# Engineering an antibody Fv against a Streptomycetaceae carrier domain-containing protein

Target sequence: MTEDEIRAAVREVALEILELEPEELADEADLEDLGGDSIMRLELVSALQQRLGVRYTVDDEVRINSVKSAVEITQNVLAS

Starting antibody: VH: QVQLVQSGAEVKKPGASVKVSCKASGYTYSRYEMHWVRQAPGQGLEWIGKIEPEDGNTHFNQKFEDRATLTVDRSTSTVYMELSSLRSEDTAVYYCAKQLMTFLLYWGQGTTVTVSS VL: DIQMTQSPSSLSASVGDRVTITCRTSGNINGWLAWYQQKPGKAPKLLIYNAALLLDAVPSRFSGSGSGTDYTLTISSLQPEDFATYYCQHLDWYSVTFGGGTKVEIK

Structure prediction before any mutation:
Amino acid sequence: MTEDEIRAAVREVALEILELEPEELADEADLEDLGGDSIMRLELVSALQQRLGVRYTVDDEVRINSVKSAVEITQNVLAS
Amino acid sequence: QVQLVQSGAEVKKPGASVKVSCKASGYTYSRYEMHWVRQAPGQGLEWIGKIEPEDGNTHFNQKFEDRATLTVDRSTSTVYMELSSLRSEDTAVYYCAKQLMTFLLYWGQGTTVTVSS
Amino acid sequence: DIQMTQSPSSLSASVGDRVTITCRTSGNINGWLAWYQQKPGKAPKLLIYNAALLLDAVPSRFSGSGSGTDYTLTISSLQPEDFATYYCQHLDWYSVTFGGGTKVEIK
Repeated sequence: MTEDEIRAAVREVALEILELEPEELADEADLEDLGGDSIMRLELVSALQQRLGVRYTVDDEVRINSVKSAVEITQNVLAS
Repeated sequence: QVQLVQSGAEVKKPGASVKVSCKASGYTYSRYEMHWVRQAPGQGLEWIGKIEPEDGNTHFNQKFEDRATLTVDRSTSTVYMELSSLRSEDTAVYYCAKQLMTFLLYWGQGTTVTVSS
Repeated sequence: DIQMTQSPSSLSASVGDRVTITCRTSGNINGWLAWYQQKPGKAPKLLIYNAALLLDAVPSRFSGSGSGTDYTLTISSLQPEDFATYYCQHLDWYSVTFGGGTKVEIK
């Protein structure tokens, strides 16, 4: 998958879970600052695993806190 | 918030069958596996099996494999657990639970099934 | 299939005590272990996932640790609302296994 394809999937999932409009979700923004709690973050991680066919480690899970970090972590997982 | 609402209490005789429903409501993004777990009075938690709602694939605890059936009605977001050939030791509270990652996050309120002659 | 042995099966402790509950597994589960709290008449409630990660709403007096085949749940200073039964759980691709449970009673 390309970086753009990964970002599009991550943004789609995040917008849905956080109930945001596209312009409200900056890729660098901390999801907690946008109203995401720990349950919503776990929903995001779980949805990304299913959507993208990836398995995150525990360390990967805790490092996913923005669209940007989700894209970077996913790229690393897919490159392994 | 996701809620799992189960059907009401059941009283059955030995040899009968019971069918318990679990309806998911509220928002959920992913199509998680639905699990069934039971708890006999004063006992621990016992996993019965799971169903993958998207394709209907099931996996069971070997103990229940020949008596339990799990089905899904995607149009109503409802999963069903049927247990046949009931015995008195099947008396328990039956929970549905929705998997997130590697754990069971959302739980139904439980359905008491009593098997007595 | 992974076997899970939880100990003790019950304990009595005073408010303020440190409580430790153990879960041992028959094979390496690589930290894929959860801890649940269950109060009478209620469904189990997840406290800790991935051996050591707390949900936001879980009080910081709860902690989890361990690796390989040995895992612990610790309550650093027992409170009256912690009276409950605690279960460890492992989920692999095809099955779920629960520990036998630990009933915590407050003196």

The target is a carrier domain-containing protein from Streptomycetaceae, or possibly one domain of it. Its largely helical site sets hydrophobic Ile39, Leu42 and Val45 among polar Ser38, Glu43, Ser46 and Gln50. The site also includes Glu16 and Ile17, a loop from Arg55 to Thr57, and helical Val58, Glu61 and Val62.

In the starting antibody, the third heavy-chain binding loop, CDR-H3, covers the surface around target Leu42. CDR-H1 reaches target Ile17 and Gln50, while the light chain meets target Ser38, Leu42, Val58, Glu61 and Val62. Numbering is sequential along each chain. Every structure and binding effect described here is a computational prediction, not a measurement.

## 1. Heavy-chain 30 and 106, light-chain 49 and 50

The mutant combining heavy-chain p.Ser30Asn/p.Tyr106Phe with light-chain p.Tyr49His/p.Asn50Gln is expected to bind more weakly than the starting design, which remains the current lead.

In the lead, heavy-chain Tyr106 hydrogen-bonds to target Glu43, light-chain Tyr49 rests against target Leu42, and light-chain Asn50 hydrogen-bonds to target Glu61. Phenylalanine lacks tyrosine's hydroxyl, and histidine offers less hydrophobic surface. However, the mutant cannot be placed reliably on the target, so the cause is unresolved.

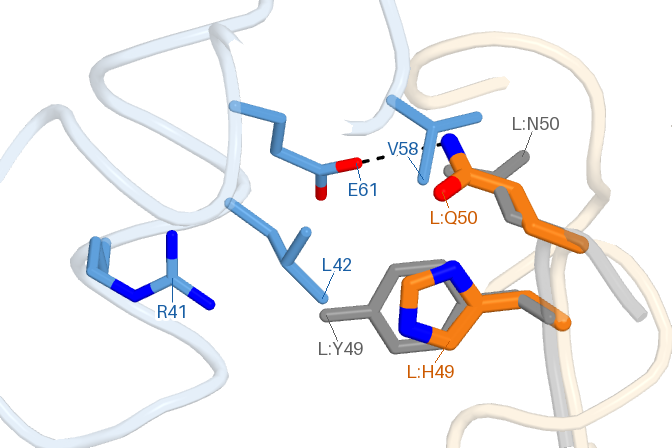
Light-chain p.Tyr49His/p.Asn50Gln, with old side chains in gray, new ones in orange, and target Arg41, Leu42, Val58 and Glu61 in blue. The close-ups each come from a single predicted structure, whose polar contacts are dashed; the text follows the consensus of the predictions, so the two can differ.

## 2. Heavy-chain 52 and 101, light-chain 32 and 93

Modelled with the target, the mutant carrying heavy-chain p.Glu52Asp/p.Met101Tyr and light-chain p.Trp32Tyr/p.Trp93Asp seems to bind much as the current lead does, and is set aside.

Heavy-chain Met101 lies against target Val45, Ser46 and Glu61, of which tyrosine keeps only Glu61. The smaller light-chain Tyr32 loses target Val58, and the other replaced residues had little or no contact. These losses do not explain the unchanged outcome.

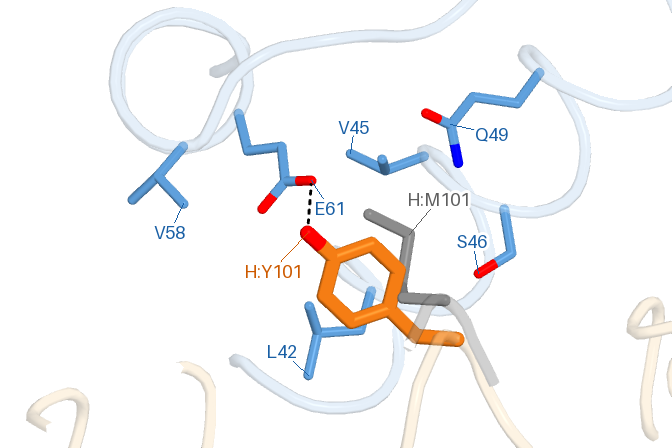
Heavy-chain p.Met101Tyr with target Val45, Ser46 and Glu61.

## 3. Heavy-chain 106, light-chain 53, 55 and 56

With heavy-chain p.Tyr106His and light-chain p.Leu53Asn/p.Leu55Met/p.Asp56Arg, predicted affinity stays about the same, and the current lead stands.

Heavy-chain His106 gives up the hydrogen bond to target Glu43, and light-chain Arg56 gives up those to target Ser38. Light-chain Asn53 only brushes target Val62, but Met55 settles against target Ile39. Either the lost bonds contribute little, as is common where water competes, or new packing offsets them.

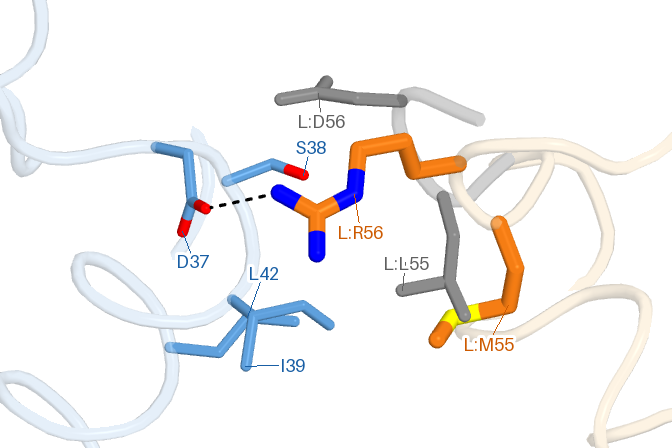
Light-chain p.Leu55Met/p.Asp56Arg with target Asp37, Ser38, Ile39 and Leu42.

## 4. Heavy-chain 30, 31 and 100, light-chain 53

Heavy-chain p.Ser30Phe/p.Arg31His/p.Leu100His with light-chain p.Leu53Phe appears detrimental to predicted binding and is dropped.

In the current lead, heavy-chain Leu100 sits against target Leu42, Glu43 and Ser46, and light-chain Leu53 against target Val62. Rigid rings may fit these surfaces poorly, but there is no dependable model of the mutant complex to check this against.

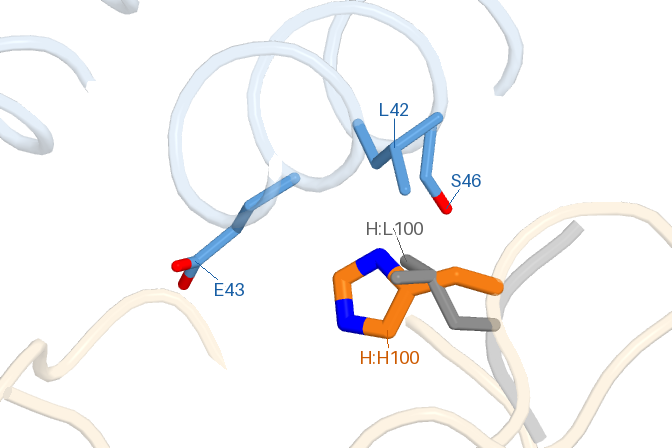
Heavy-chain p.Leu100His with target Leu42, Glu43 and Ser46.

## 5. Heavy-chain 30, 32 and 105, light-chain 53

The mutant with heavy-chain p.Ser30Tyr/p.Tyr32Trp/p.Leu105Gly and light-chain p.Leu53Ala looks level with the current lead in predicted binding, and is not kept.

Heavy-chain Tyr30 gains packing against target Ala47, whereas Trp32 merely grazes target Gln50 and Gly105 target Ile39. Light-chain Ala53 falls short of target Val62, while light-chain Trp32 picks up target Thr57. Gains and losses may cancel.

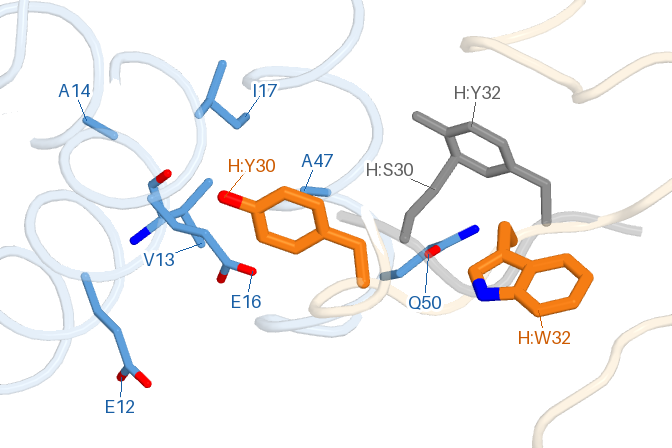
Heavy-chain p.Ser30Tyr/p.Tyr32Trp with target Glu16, Ile17, Ala47 and Gln50.

## 6. Heavy-chain 31

Heavy-chain p.Arg31Gly leaves computed binding essentially unchanged, so the current lead keeps arginine.

This CDR-H1 residue hydrogen-bonds through its backbone to target Gln50, whereas glycine makes no lasting contact. Because the replacement stands alone, it suggests that this bond is dispensable.

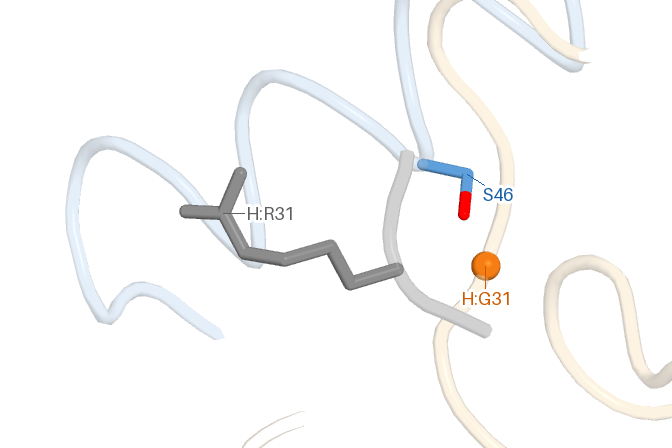
Heavy-chain p.Arg31Gly near target Ser46, with the old binder superimposed on the new pose.

## 7. Heavy-chain 100

The heavy-chain p.Leu100Val mutant is expected to bind on par with the current lead and is not adopted.

The shorter valine retains target Leu42 but releases target Glu43 and Ser46. Hydrophobic contact with that leucine may be enough at this CDR-H3 position.

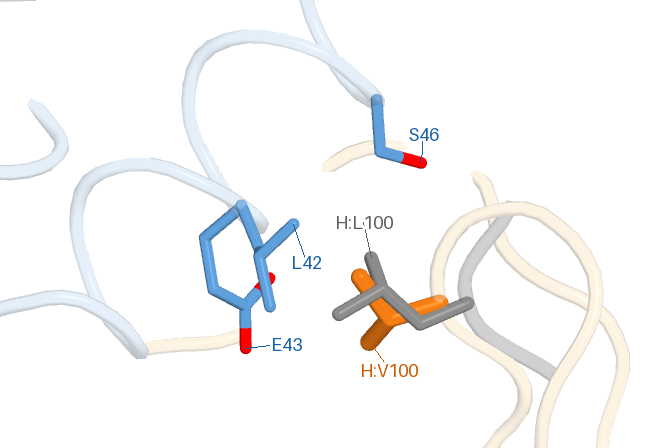
Heavy-chain p.Leu100Val with target Leu42, Glu43 and Ser46.

## 8. Heavy-chain 32

Modelled in complex, the heavy-chain p.Tyr32Thr mutant seems no different as a binder, and the current lead stays.

The tyrosine ring lies across target Ser46 and Gln50, which threonine scarcely reaches. Covering these polar residues with a ring apparently adds little.

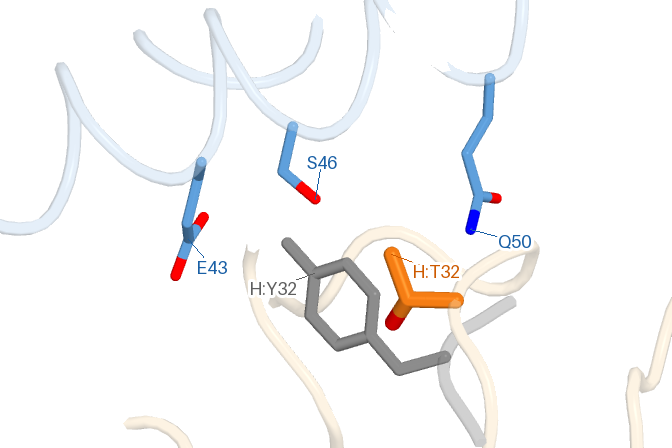
Heavy-chain p.Tyr32Thr with target Glu43, Ser46 and Gln50.

## 9. Heavy-chain 102

With heavy-chain p.Thr102Tyr, affinity is predicted to increase, and this mutant becomes the current lead.

Threonine at this CDR-H3 position makes no stable contact, whereas tyrosine hydrogen-bonds to target Arg55. Its ring carries a hydroxyl much farther out, and that reach probably explains the gain. Elsewhere, light-chain Trp32 gains target Thr57, while heavy-chain Tyr27 and Met101 lose packing against target Ile17 and Glu61, respectively.

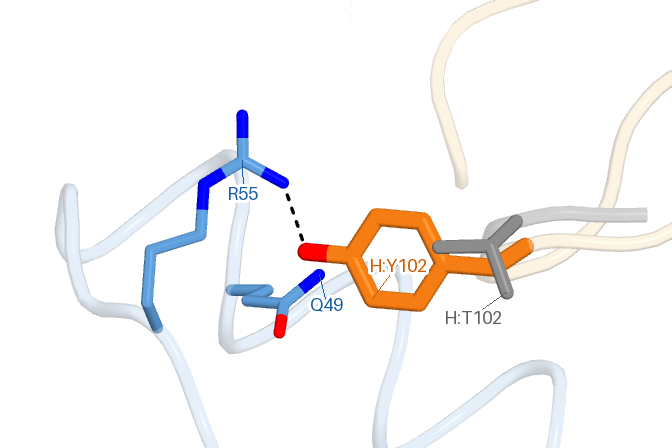
Heavy-chain p.Thr102Tyr with target Gln49 and Arg55.

## 10. Heavy-chain 30, 102 and 105, light-chain 49

Heavy-chain p.Ser30Gly/p.Tyr102Arg/p.Leu105Phe with light-chain p.Tyr49Leu appears severely detrimental to predicted binding and is rejected.

The mutant's position on the target is uncertain, so only the current lead offers clues. Heavy-chain Arg102 would bring positive charge toward target Arg55, and light-chain Leu49 cannot reproduce tyrosine's hydrogen bond to target Arg41. Packing of heavy-chain Ser30 against target Ser46 and Ala47, and of heavy-chain Leu105 against target Ile39, could also suffer.

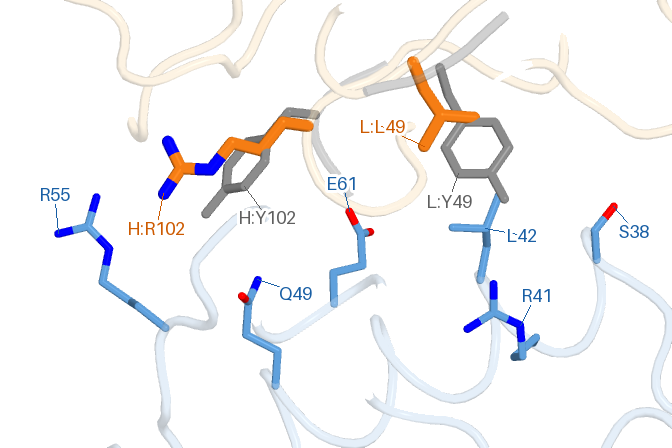
Light-chain p.Tyr49Leu and heavy-chain p.Tyr102Arg with target Arg41, Leu42, Gln49 and Arg55.

## 11. Heavy-chain 27 and 103, light-chain 32 and 53

The mutant with heavy-chain p.Tyr27Lys/p.Phe103Gly and light-chain p.Trp32Leu/p.Leu53Phe looks like a large step backward in predicted binding, so the current lead holds.

Heavy-chain Gly103 abandons target Leu42, and light-chain Leu32 loses tryptophan's packing against target Thr57 and Val58. Heavy-chain Lys27 forms a salt bridge with target Glu19, and light-chain Phe53 meets target Val58 and Val62. These gains seemingly cannot repay the lost packing, and glycine may also loosen CDR-H3.

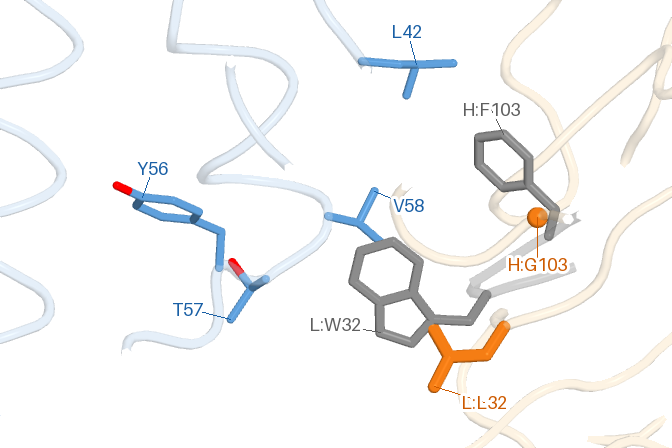
Light-chain p.Trp32Leu and heavy-chain p.Phe103Gly with target Leu42, Tyr56, Thr57 and Val58.

## 12. Heavy-chain 100, 101 and 103, light-chain 32

Heavy-chain p.Leu100Val/p.Met101Tyr/p.Phe103Val with light-chain p.Trp32Tyr greatly strengthens predicted binding, and this mutant becomes the current lead.

Heavy-chain Val100 and Val103 preserve contact with target Leu42 using less bulk. Heavy-chain Tyr101 retains methionine's contacts with target Val45 and Gln49, adds target Leu42, and hydrogen-bonds through its backbone to target Ser46. Light-chain Tyr32 keeps target Thr57 and Val58 and adds a hydrogen bond to the backbone of target Tyr56. Light-chain Tyr49 takes over from Asn50 in bonding to target Glu61.

Both tyrosines appeared in mutant 2, and Val100 in mutant 7, without predicted benefit. The valines may make room for heavy-chain Tyr101, or neighbouring Tyr102 may help, but no single replacement can be credited.

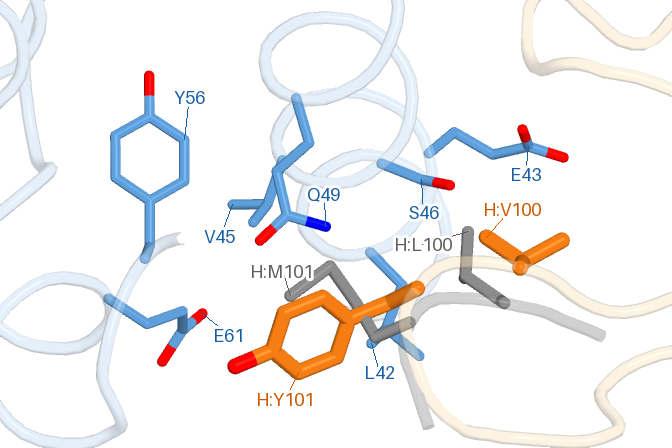
Heavy-chain p.Leu100Val/p.Met101Tyr with target Leu42, Glu43, Val45, Ser46 and Gln49.

## 13. Heavy-chain 105, light-chain 30, 31 and 53

The mutant combining heavy-chain p.Leu105Thr with light-chain p.Asn30Ile/p.Gly31Phe/p.Leu53Arg is expected to bind far more weakly than the current lead and is discarded.

Heavy-chain Thr105 keeps target Ile39 but loses target Leu42, as does heavy-chain Val103. Light-chain Arg53 still meets target Val62 but approaches target Arg41, while light-chain Ile30 and Phe31 make little or no contact. Charge repulsion and poorer hydrophobic coverage are both plausible causes.

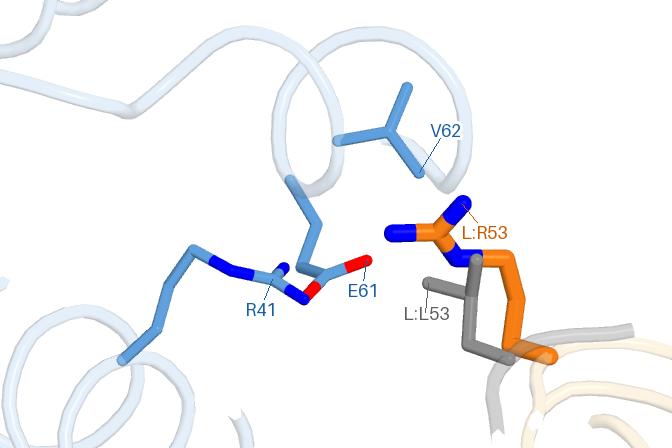
Light-chain p.Leu53Arg with target Arg41, Glu61 and Val62.

## 14. Heavy-chain 31

Modelled with the target, the heavy-chain p.Arg31Val mutant seems to bind about as well as the current lead, which is retained.

Arginine's packing and backbone hydrogen bond to target Gln50 dwindle to a glancing contact. As with glycine in mutant 6, the interaction appears expendable.

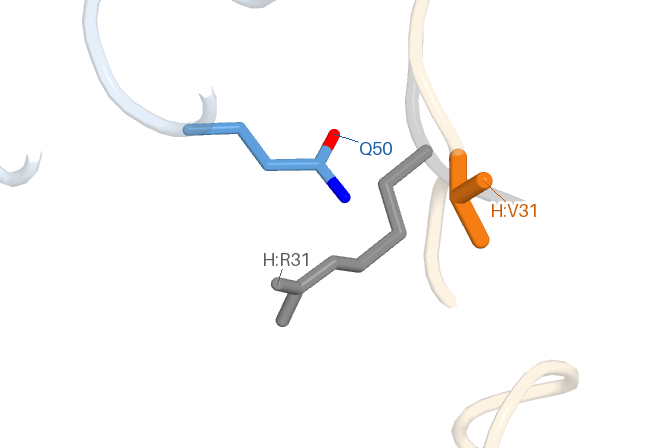
Heavy-chain p.Arg31Val with target Gln50.

## 15. Light-chain 55

With light-chain p.Leu55Tyr, affinity is predicted to fall sharply, and the current lead keeps leucine.

This CDR-L2 leucine fits against target Ser38 and Ile39, whereas the mutant yields no trustworthy arrangement. Since flexible methionine was tolerated within mutant 3, the space may be too tight for a rigid ring.

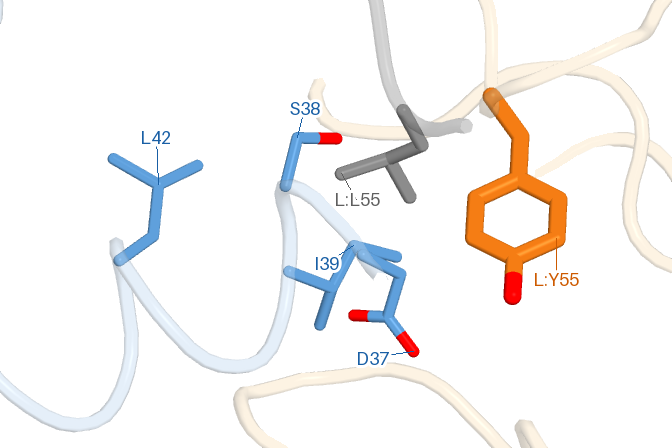
Light-chain p.Leu55Tyr with target Asp37, Ser38, Ile39 and Leu42.

## The final design and what the target favors

The best design is mutant 12, carrying heavy-chain p.Leu100Val/p.Met101Tyr/p.Thr102Tyr/p.Phe103Val and light-chain p.Trp32Tyr. Its interface is modelled with confidence, and its predicted binding is far stronger than that of the starting antibody.

Final antibody: VH: QVQLVQSGAEVKKPGASVKVSCKASGYTYSRYEMHWVRQAPGQGLEWIGKIEPEDGNTHFNQKFEDRATLTVDRSTSTVYMELSSLRSEDTAVYYCAKQVYYVLLYWGQGTTVTVSS VL: DIQMTQSPSSLSASVGDRVTITCRTSGNINGYLAWYQQKPGKAPKLLIYNAALLLDAVPSRFSGSGSGTDYTLTISSLQPEDFATYYCQHLDWYSVTFGGGTKVEIK

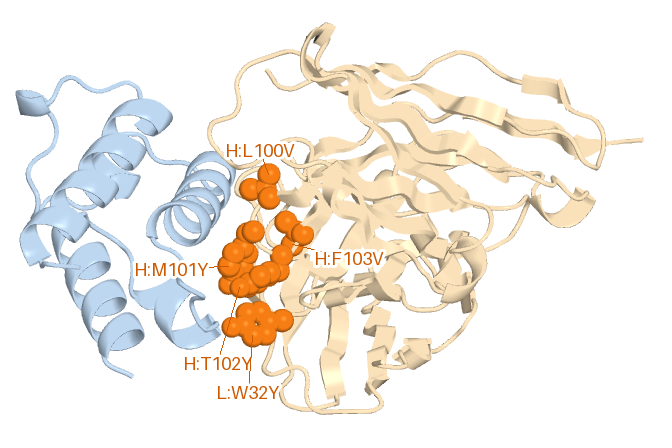
The final complex, with the target pale blue, the binder pale orange and side chains that differ from the start as orange spheres.

The predictions favor hydrophobic cover over target Ile39, Leu42 and Val45, supplied by aliphatic residues at heavy-chain 100, 103 and 105 and light-chain 55, together with tyrosines at heavy-chain 101 and light-chain 49. Beside this patch they favor tyrosines that both pack and hydrogen-bond: heavy-chain 102 toward target Gln49 and Arg55, and light-chain 32 along target Tyr56 to Val58. Only heavy-chain Tyr102 shows a predicted gain as a lone replacement. Heavy-chain Thr28, Ser30 and Tyr106 provide polar partners for target Glu43, while heavy-chain 31 and 32 tolerate smaller residues.

The predictions most directly disfavor tyrosine at light-chain 55. Less certainly, because the evidence comes from combined replacements, they discourage uncovering target Leu42, removing the aromatic ring at light-chain 32, replacing light-chain Tyr49, and placing positive charge near target Arg41 or Arg55.